Designing a minibinder against a cyanobacterial CYTH domain-containing protein

A tryptophan sits in a loop of our target, a CYTH domain-containing protein from Cyanophyceae. Beside it runs a helix that mixes greasy and charged side chains, and a second loop offers a methionine and a pair of leucines. Against this site we set a 69-residue minibinder with two helices. Every structure and every effect on binding here is computed, and none is measured.

Target sequence: MLQRKSTPLILPEENKFPDCLTMELKVEPVSTGIFSSRDREQLKLYLTIQFNEQWVQMLLGRVRFGLKGGELRLRLKNGKIPLEARNFSGSFDPDVEKQRKQQESKENHSKVEASWDKNQPGVKANHGEKNTGGTTDGFQFIDYQITTKGSEETPAWVFEVKTGQPVFKGLLKEVELGTIDVMAKPCYIEATFEVFKPDVHVTGAEGLWSPEISREERVVLDRKIALLILEHQLKPYLSKVVLKYD

Starting binder: RRRRLRRKRRLLKRLMRHLRKWFKQMKEKLEKENTEASKEKLKELEEIKKKVKEEFREEMEELEEEMRR

The binder's first helix lies along the target's E217, L221 and W209 and reaches the loop carrying L59 and L60. Its second helix faces the target's K224, L228 and E231. Each variant changes the binder and is compared with the incumbent, the best design so far.

1. How would H18M with Q25Y alter the binder's engagement with the target? Result: predicted engagement weakens, and the incumbent stays. In the first helix, H18 rests on the target's I213 and L221, while Q25 grazes its L60. The variant cannot be placed reliably, so its contacts are unknown. Methionine may be a poor substitute for the flat, polar ring, or tyrosine may crowd the loop.

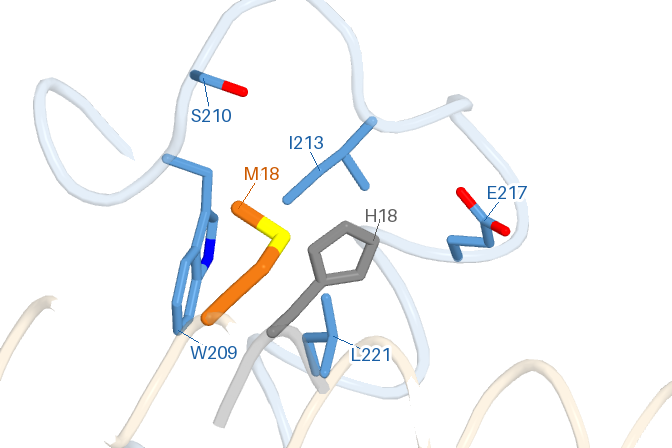
H18M near the target's W209, I213, E217 and L221, with the old side chain gray, the new one orange and target residues blue. Dashes in these pictures mark polar contacts in a single prediction; the description keeps to bonds found in a majority of the models.

2. What is the verdict on I48P with E55K? Result: detrimental to predicted binding, so both are dropped. In the second helix, I48 leans on the target's L228, and E55 forms a salt bridge with its K224. The variant's position is uncertain, but either change is a plausible cause: proline disrupts helices, and lysine would face another positive charge.

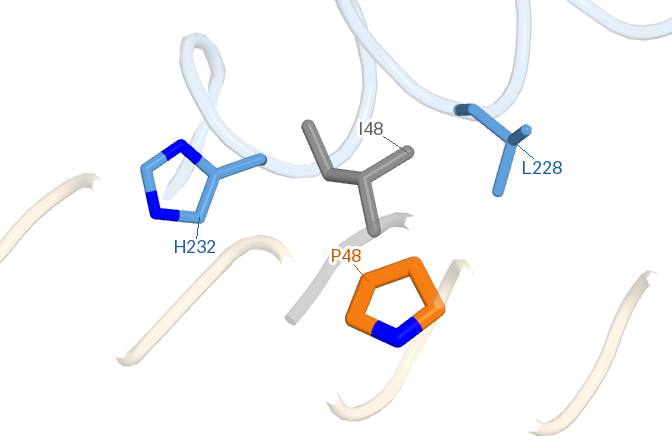
I48P beside the target's L228 and H232.

3. Is L15I with E55Y tolerated without loss of predicted affinity? Result: yes, it is about unchanged, and the incumbent remains. Isoleucine keeps leucine's contacts with the target's E217, V220 and L221. Tyrosine trades the salt bridge for nonpolar contact with the target's K224 and I225. Elsewhere, binder L11 and V52 gain contacts, while H18 and W22 lose some and E59 loses its own bridge to K224. The gains and losses seem to cancel.

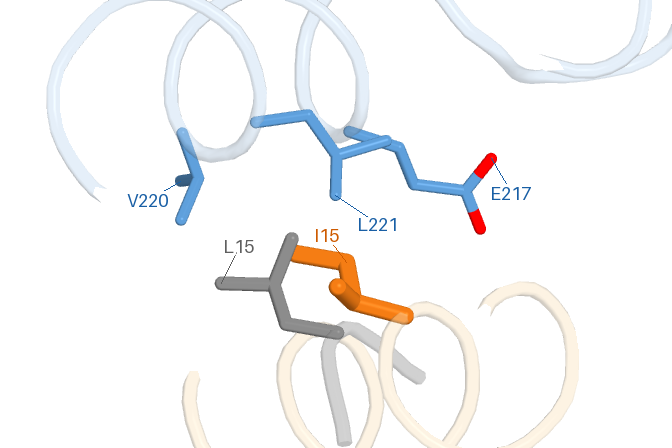
L15I with the target's E217, V220 and L221.

4. What would R14L with K51N do to engagement? Result: it is predicted to weaken, and we keep the incumbent. R14 in the first helix pairs with the target's E217, and K51 in the second with its E231. Neither replacement is charged, and no dependable binding arrangement emerges. Losing a salt bridge on each helix may be the reason, though we cannot apportion the cost.

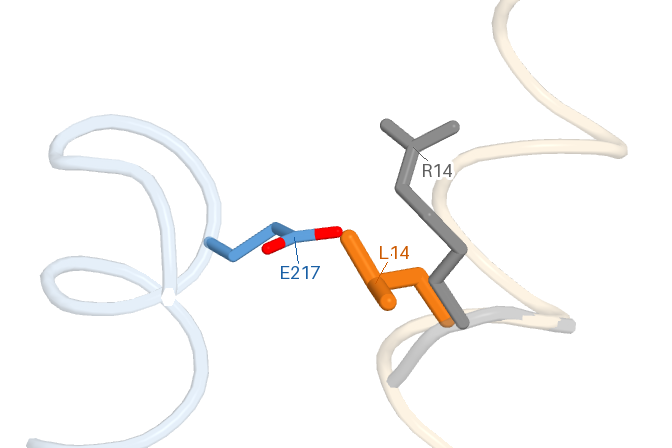
R14L and the target's E217, with the variant laid onto the earlier design's pose.

5. How should we judge E44H? Result: neutral in the prediction, and not adopted. Neither glutamate nor histidine at this second-helix position makes lasting contact with the target, which probably explains why removing the charge matters so little.

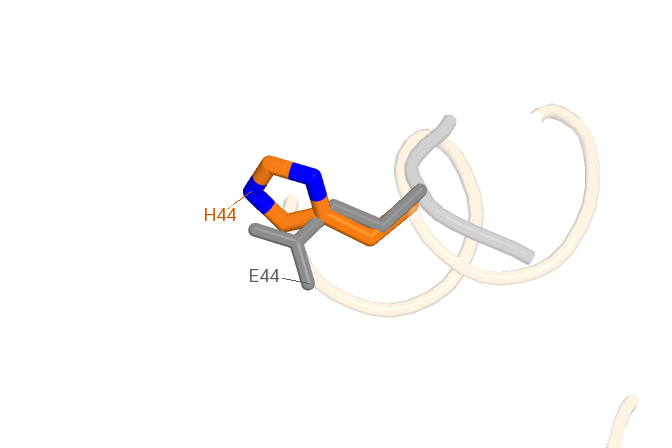
E44H, with no target residue close enough to draw.

6. Can the binder take K29W with L30Q and keep its predicted affinity? Result: yes, about unchanged, though with some doubt, and the incumbent stays. Late in the first helix, K29 hydrogen-bonds to the backbone of the target's L59 and lies against L60, while L30 touches L59. The variant has no trustworthy placement, so we cannot say what replaces these contacts, and the tie goes unexplained.

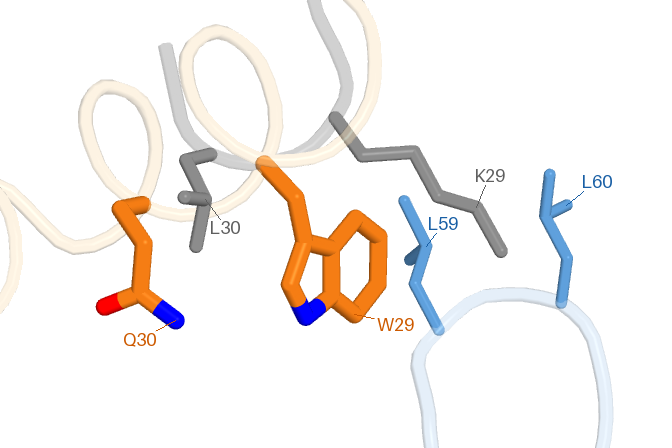
K29W and L30Q by the target's L59 and L60.

7. How would T35S affect engagement? Result: the prediction is essentially unchanged, so threonine stays. This residue sits in the loop joining the binder's helices and has no persistent target contact before or after. Removing a methyl group here appears to leave the interface alone.

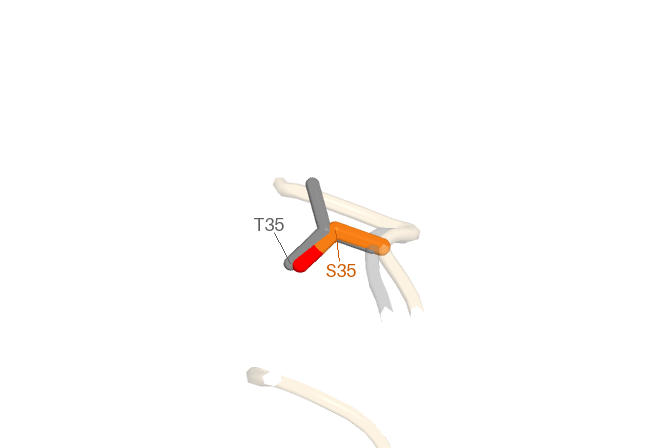
T35S, with the old binder laid onto the new pose and no target residue near enough to draw.

8. What is the verdict on L19M with E59R? Result: detrimental by computation, and the pair is discarded. L19, midway along the first helix, nestles against the target's L221 and I225, while binder E59 in the second helix bridges to its K224. Where the variant sits is unclear. A more flexible side chain at 19 or a reversed charge at 59 could each be responsible.

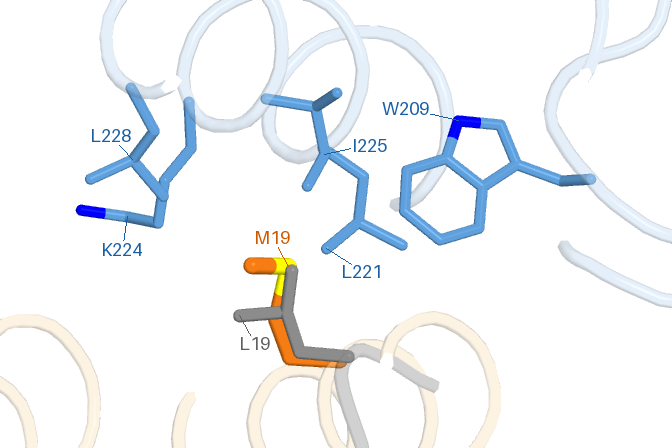
L19M among the target's W209, L221, K224, I225 and L228.

9. Is E33L tolerated without loss of predicted affinity? Result: yes, it even improves, and this variant becomes the incumbent. At the end of the first helix, glutamate has no stable contact, whereas leucine meets the target's L59. Binder W22 also gains the target's L60, and L11 its E216, although E59 loses its bridge to K224. The likely benefit is a nonpolar partner for an exposed leucine.

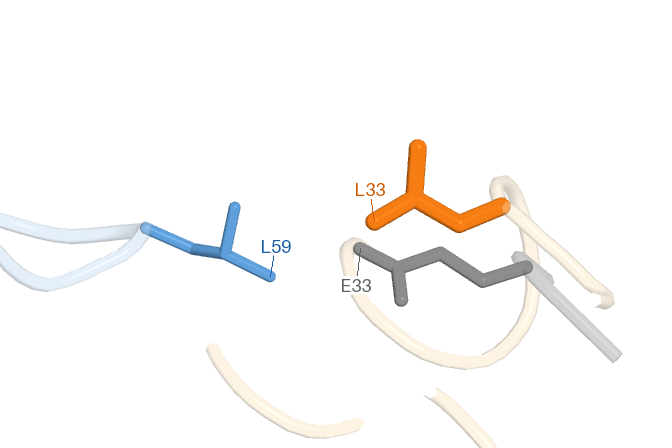
E33L next to the target's L59.

10. How would E55W change engagement? Result: it is predicted to weaken greatly, and the incumbent holds. Glutamate's salt bridge to the target's K224 is removed, and the variant finds no convincing placement. Since tyrosine is tolerated here alongside L15I, lost charge is unlikely to be the whole story. Tryptophan's larger ring system may not fit.

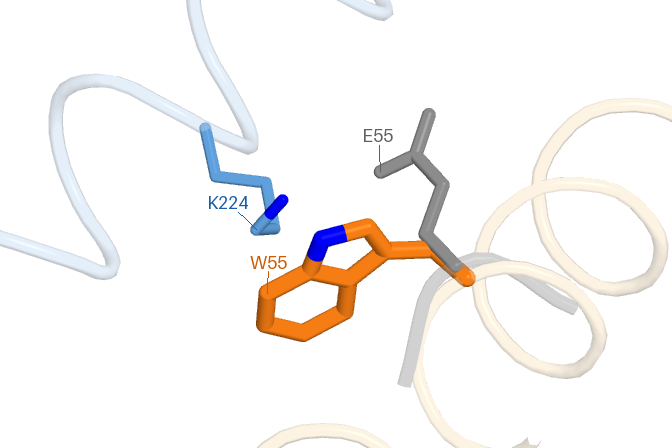
E55W and the target's K224, with the variant laid onto the earlier design's pose.

11. What do we make of L11F with K21S? Result: beneficial for predicted binding, and both join E33L in a new incumbent. Early in the first helix, leucine touches only the target's E216, while phenylalanine spreads over E216, E217 and V220. A ring can rest on the carbon stems of glutamates as well as on valine. K21 merely brushes the target's S210, and serine has no regular contact. The ring is the tempting explanation, but neither change is tested alone.

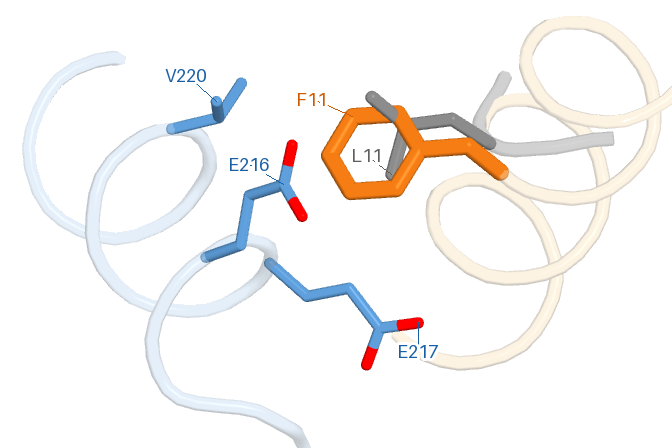
L11F with the target's E216, E217 and V220.

12. Does predicted affinity survive M26G? Result: yes, it is roughly level, and methionine is retained. M26 in the first helix lies on the target's L59 and L60, which glycine scarcely reaches. Binder W22 and L45 now meet L59, and K29 exchanges its packing on the loop for a hydrogen bond to the L59 backbone, while L19 loses the target's I225. Neighbours appear to make up for the missing side chain.

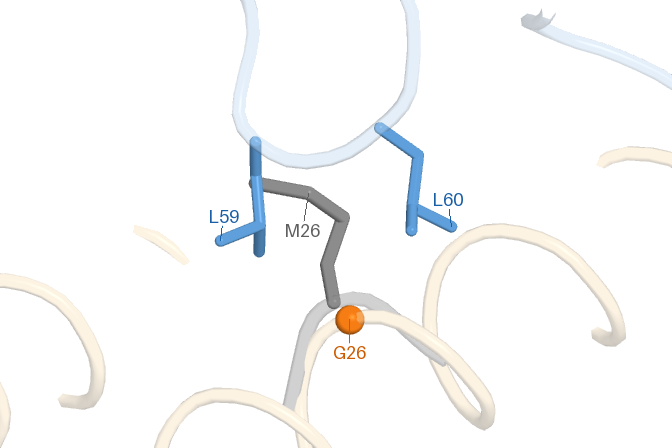
M26G beside the target's L59 and L60.

13. What would L19Y with K51M do to engagement? Result: predicted engagement falls sharply, and neither is kept. In the incumbent, L19 touches the target's W209, L221 and I225, but tyrosine retains only I225. Methionine gives up K51's bridge to the target's E231 and only skims L228, and binder W22 loses the target's M58. A large ring with a hydroxyl may fit this greasy spot poorly, though the second change could share the blame.

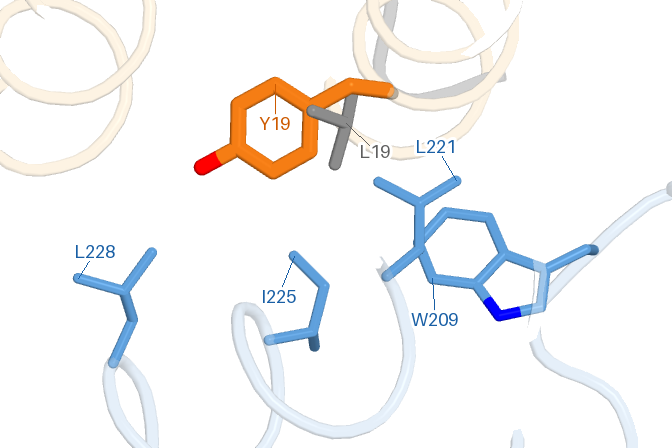
L19Y among the target's W209, L221, I225 and L228.

14. And the verdict on L15W? Result: strongly detrimental in the prediction, so leucine stays. Tryptophan keeps leucine's contacts with the target's E217 and L221 and adds V220, while binder H18 gains W209. However, binder F11 loses the target's E216, and F56 loses its K224. These shifts hardly explain so large a drop. Since isoleucine is tolerated here alongside E55Y, we may infer that bulk disturbs how the helices sit.

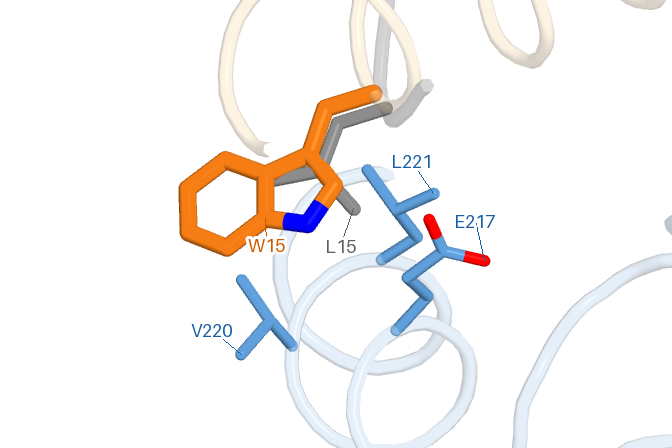
L15W against the target's E217, V220 and L221.

15. Is K51R with V52A tolerated without loss of predicted affinity? Result: yes, it improves, and both are carried into the new incumbent. Lysine's bridge to the target's E231 gives way to glancing contacts between arginine and L228 and E231. Alanine, though smaller, settles on L228, which valine only grazes. Binder I48 gains the target's I229, while L19 loses L221 and I225. Perhaps a shorter side chain lets the second helix sit closer, but the two changes are not separated.

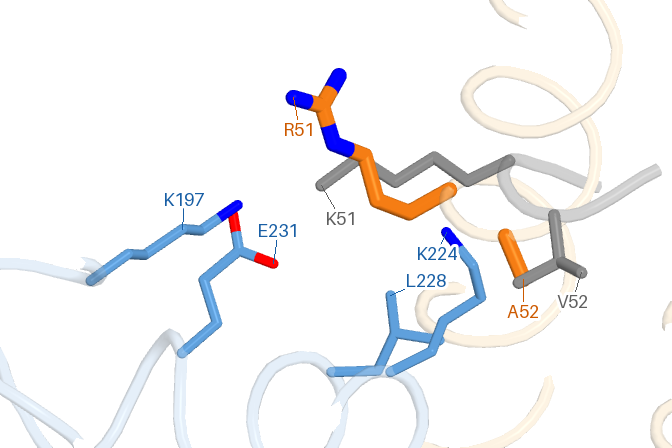
K51R and V52A with the target's K197, K224, L228 and E231.

16. How would K41R alter engagement? Result: predicted engagement is about the same, and the incumbent stands. Near the start of the second helix, neither lysine nor arginine holds a contact with the target. The charge is conserved too, so there is little for the interface to register.

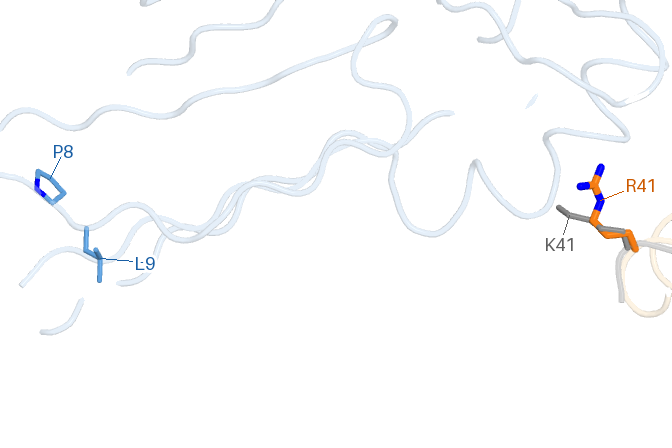
K41R with the target's P8 and L9.

17. How should we judge W22M with I48V? Result: detrimental to predicted binding, and both are dropped. In the first helix, W22 touches the target's M58, L60, L208, W209 and I225 and hydrogen-bonds to the L60 backbone. Methionine loses that bond, along with M58 and L208, and binder M26 and L33 both come off the target's L59. Valine preserves I48's contacts with L228 and I229. That points to the missing tryptophan, without isolating it.

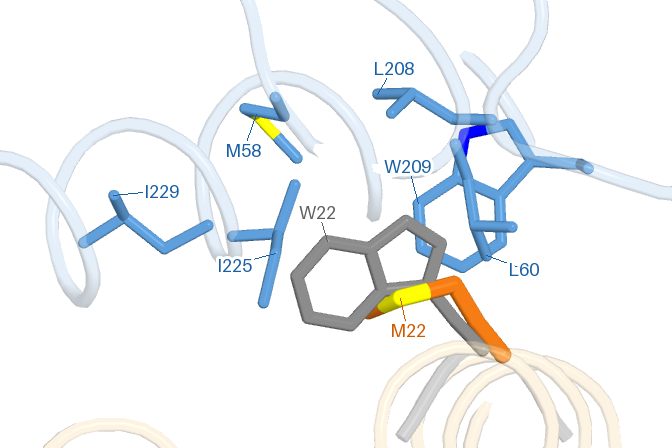
W22M amid the target's M58, L60, L208, W209, I225 and I229.

18. Can the binder accept E59R alone without losing predicted affinity? Result: no, it declines, and the incumbent stays. The salt bridge to the target's K224 becomes a close approach of two positive charges. Binder I48 also loses the target's I229, and F56 its K224. The bridge lapses in variants 3 and 9 with no net penalty, so repulsion is the likelier cause, consistent with variant 8.

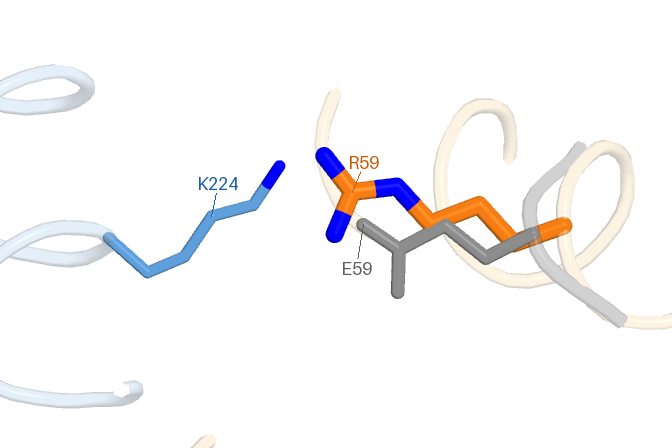
E59R beside the target's K224.

The best design is variant 15, carrying L11F, K21S, E33L, K51R and V52A. Its interface is modelled with confidence, and its predicted binding is far better than that of the starting design.

Final binder: RRRRLRRKRRFLKRLMRHLRSWFKQMKEKLEKLNTEASKEKLKELEEIKKRAKEEFREEMEELEEEMRR

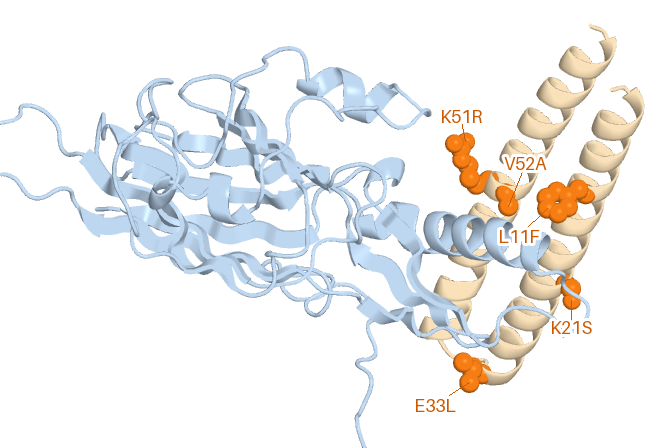
The final complex, with the target pale blue, the binder pale orange and side chains that differ from the start as orange spheres.

So what does this target want? The predictions favor a largely nonpolar face on the binder's first helix. F11 and a medium-sized aliphatic residue at 15 cover the target's helix around E217 and V220, with R14 and H18 supplying polar partners for E217. L19 meets the target's W209, and W22 spans both target loops, offering a broad ring and a hydrogen bond. Leucine at 33 extends the cover over the target's L59, while position 26 is forgiving.

On the binder's second helix, the predictions favor I48 and a small residue at 52 against the target's L228, the latter tested only with R51. Glutamates at 55 and 59 suit the target's K224, although their bridges seem negotiable. The tested swaps at binder positions 35, 41 and 44 offer no predicted gain.

The clearest things to avoid, by these predictions, are tryptophan at binder position 15 or 55 and a positive charge at 59. Paired changes also counsel against replacing R14, H18, L19 or W22, or putting proline in the second helix.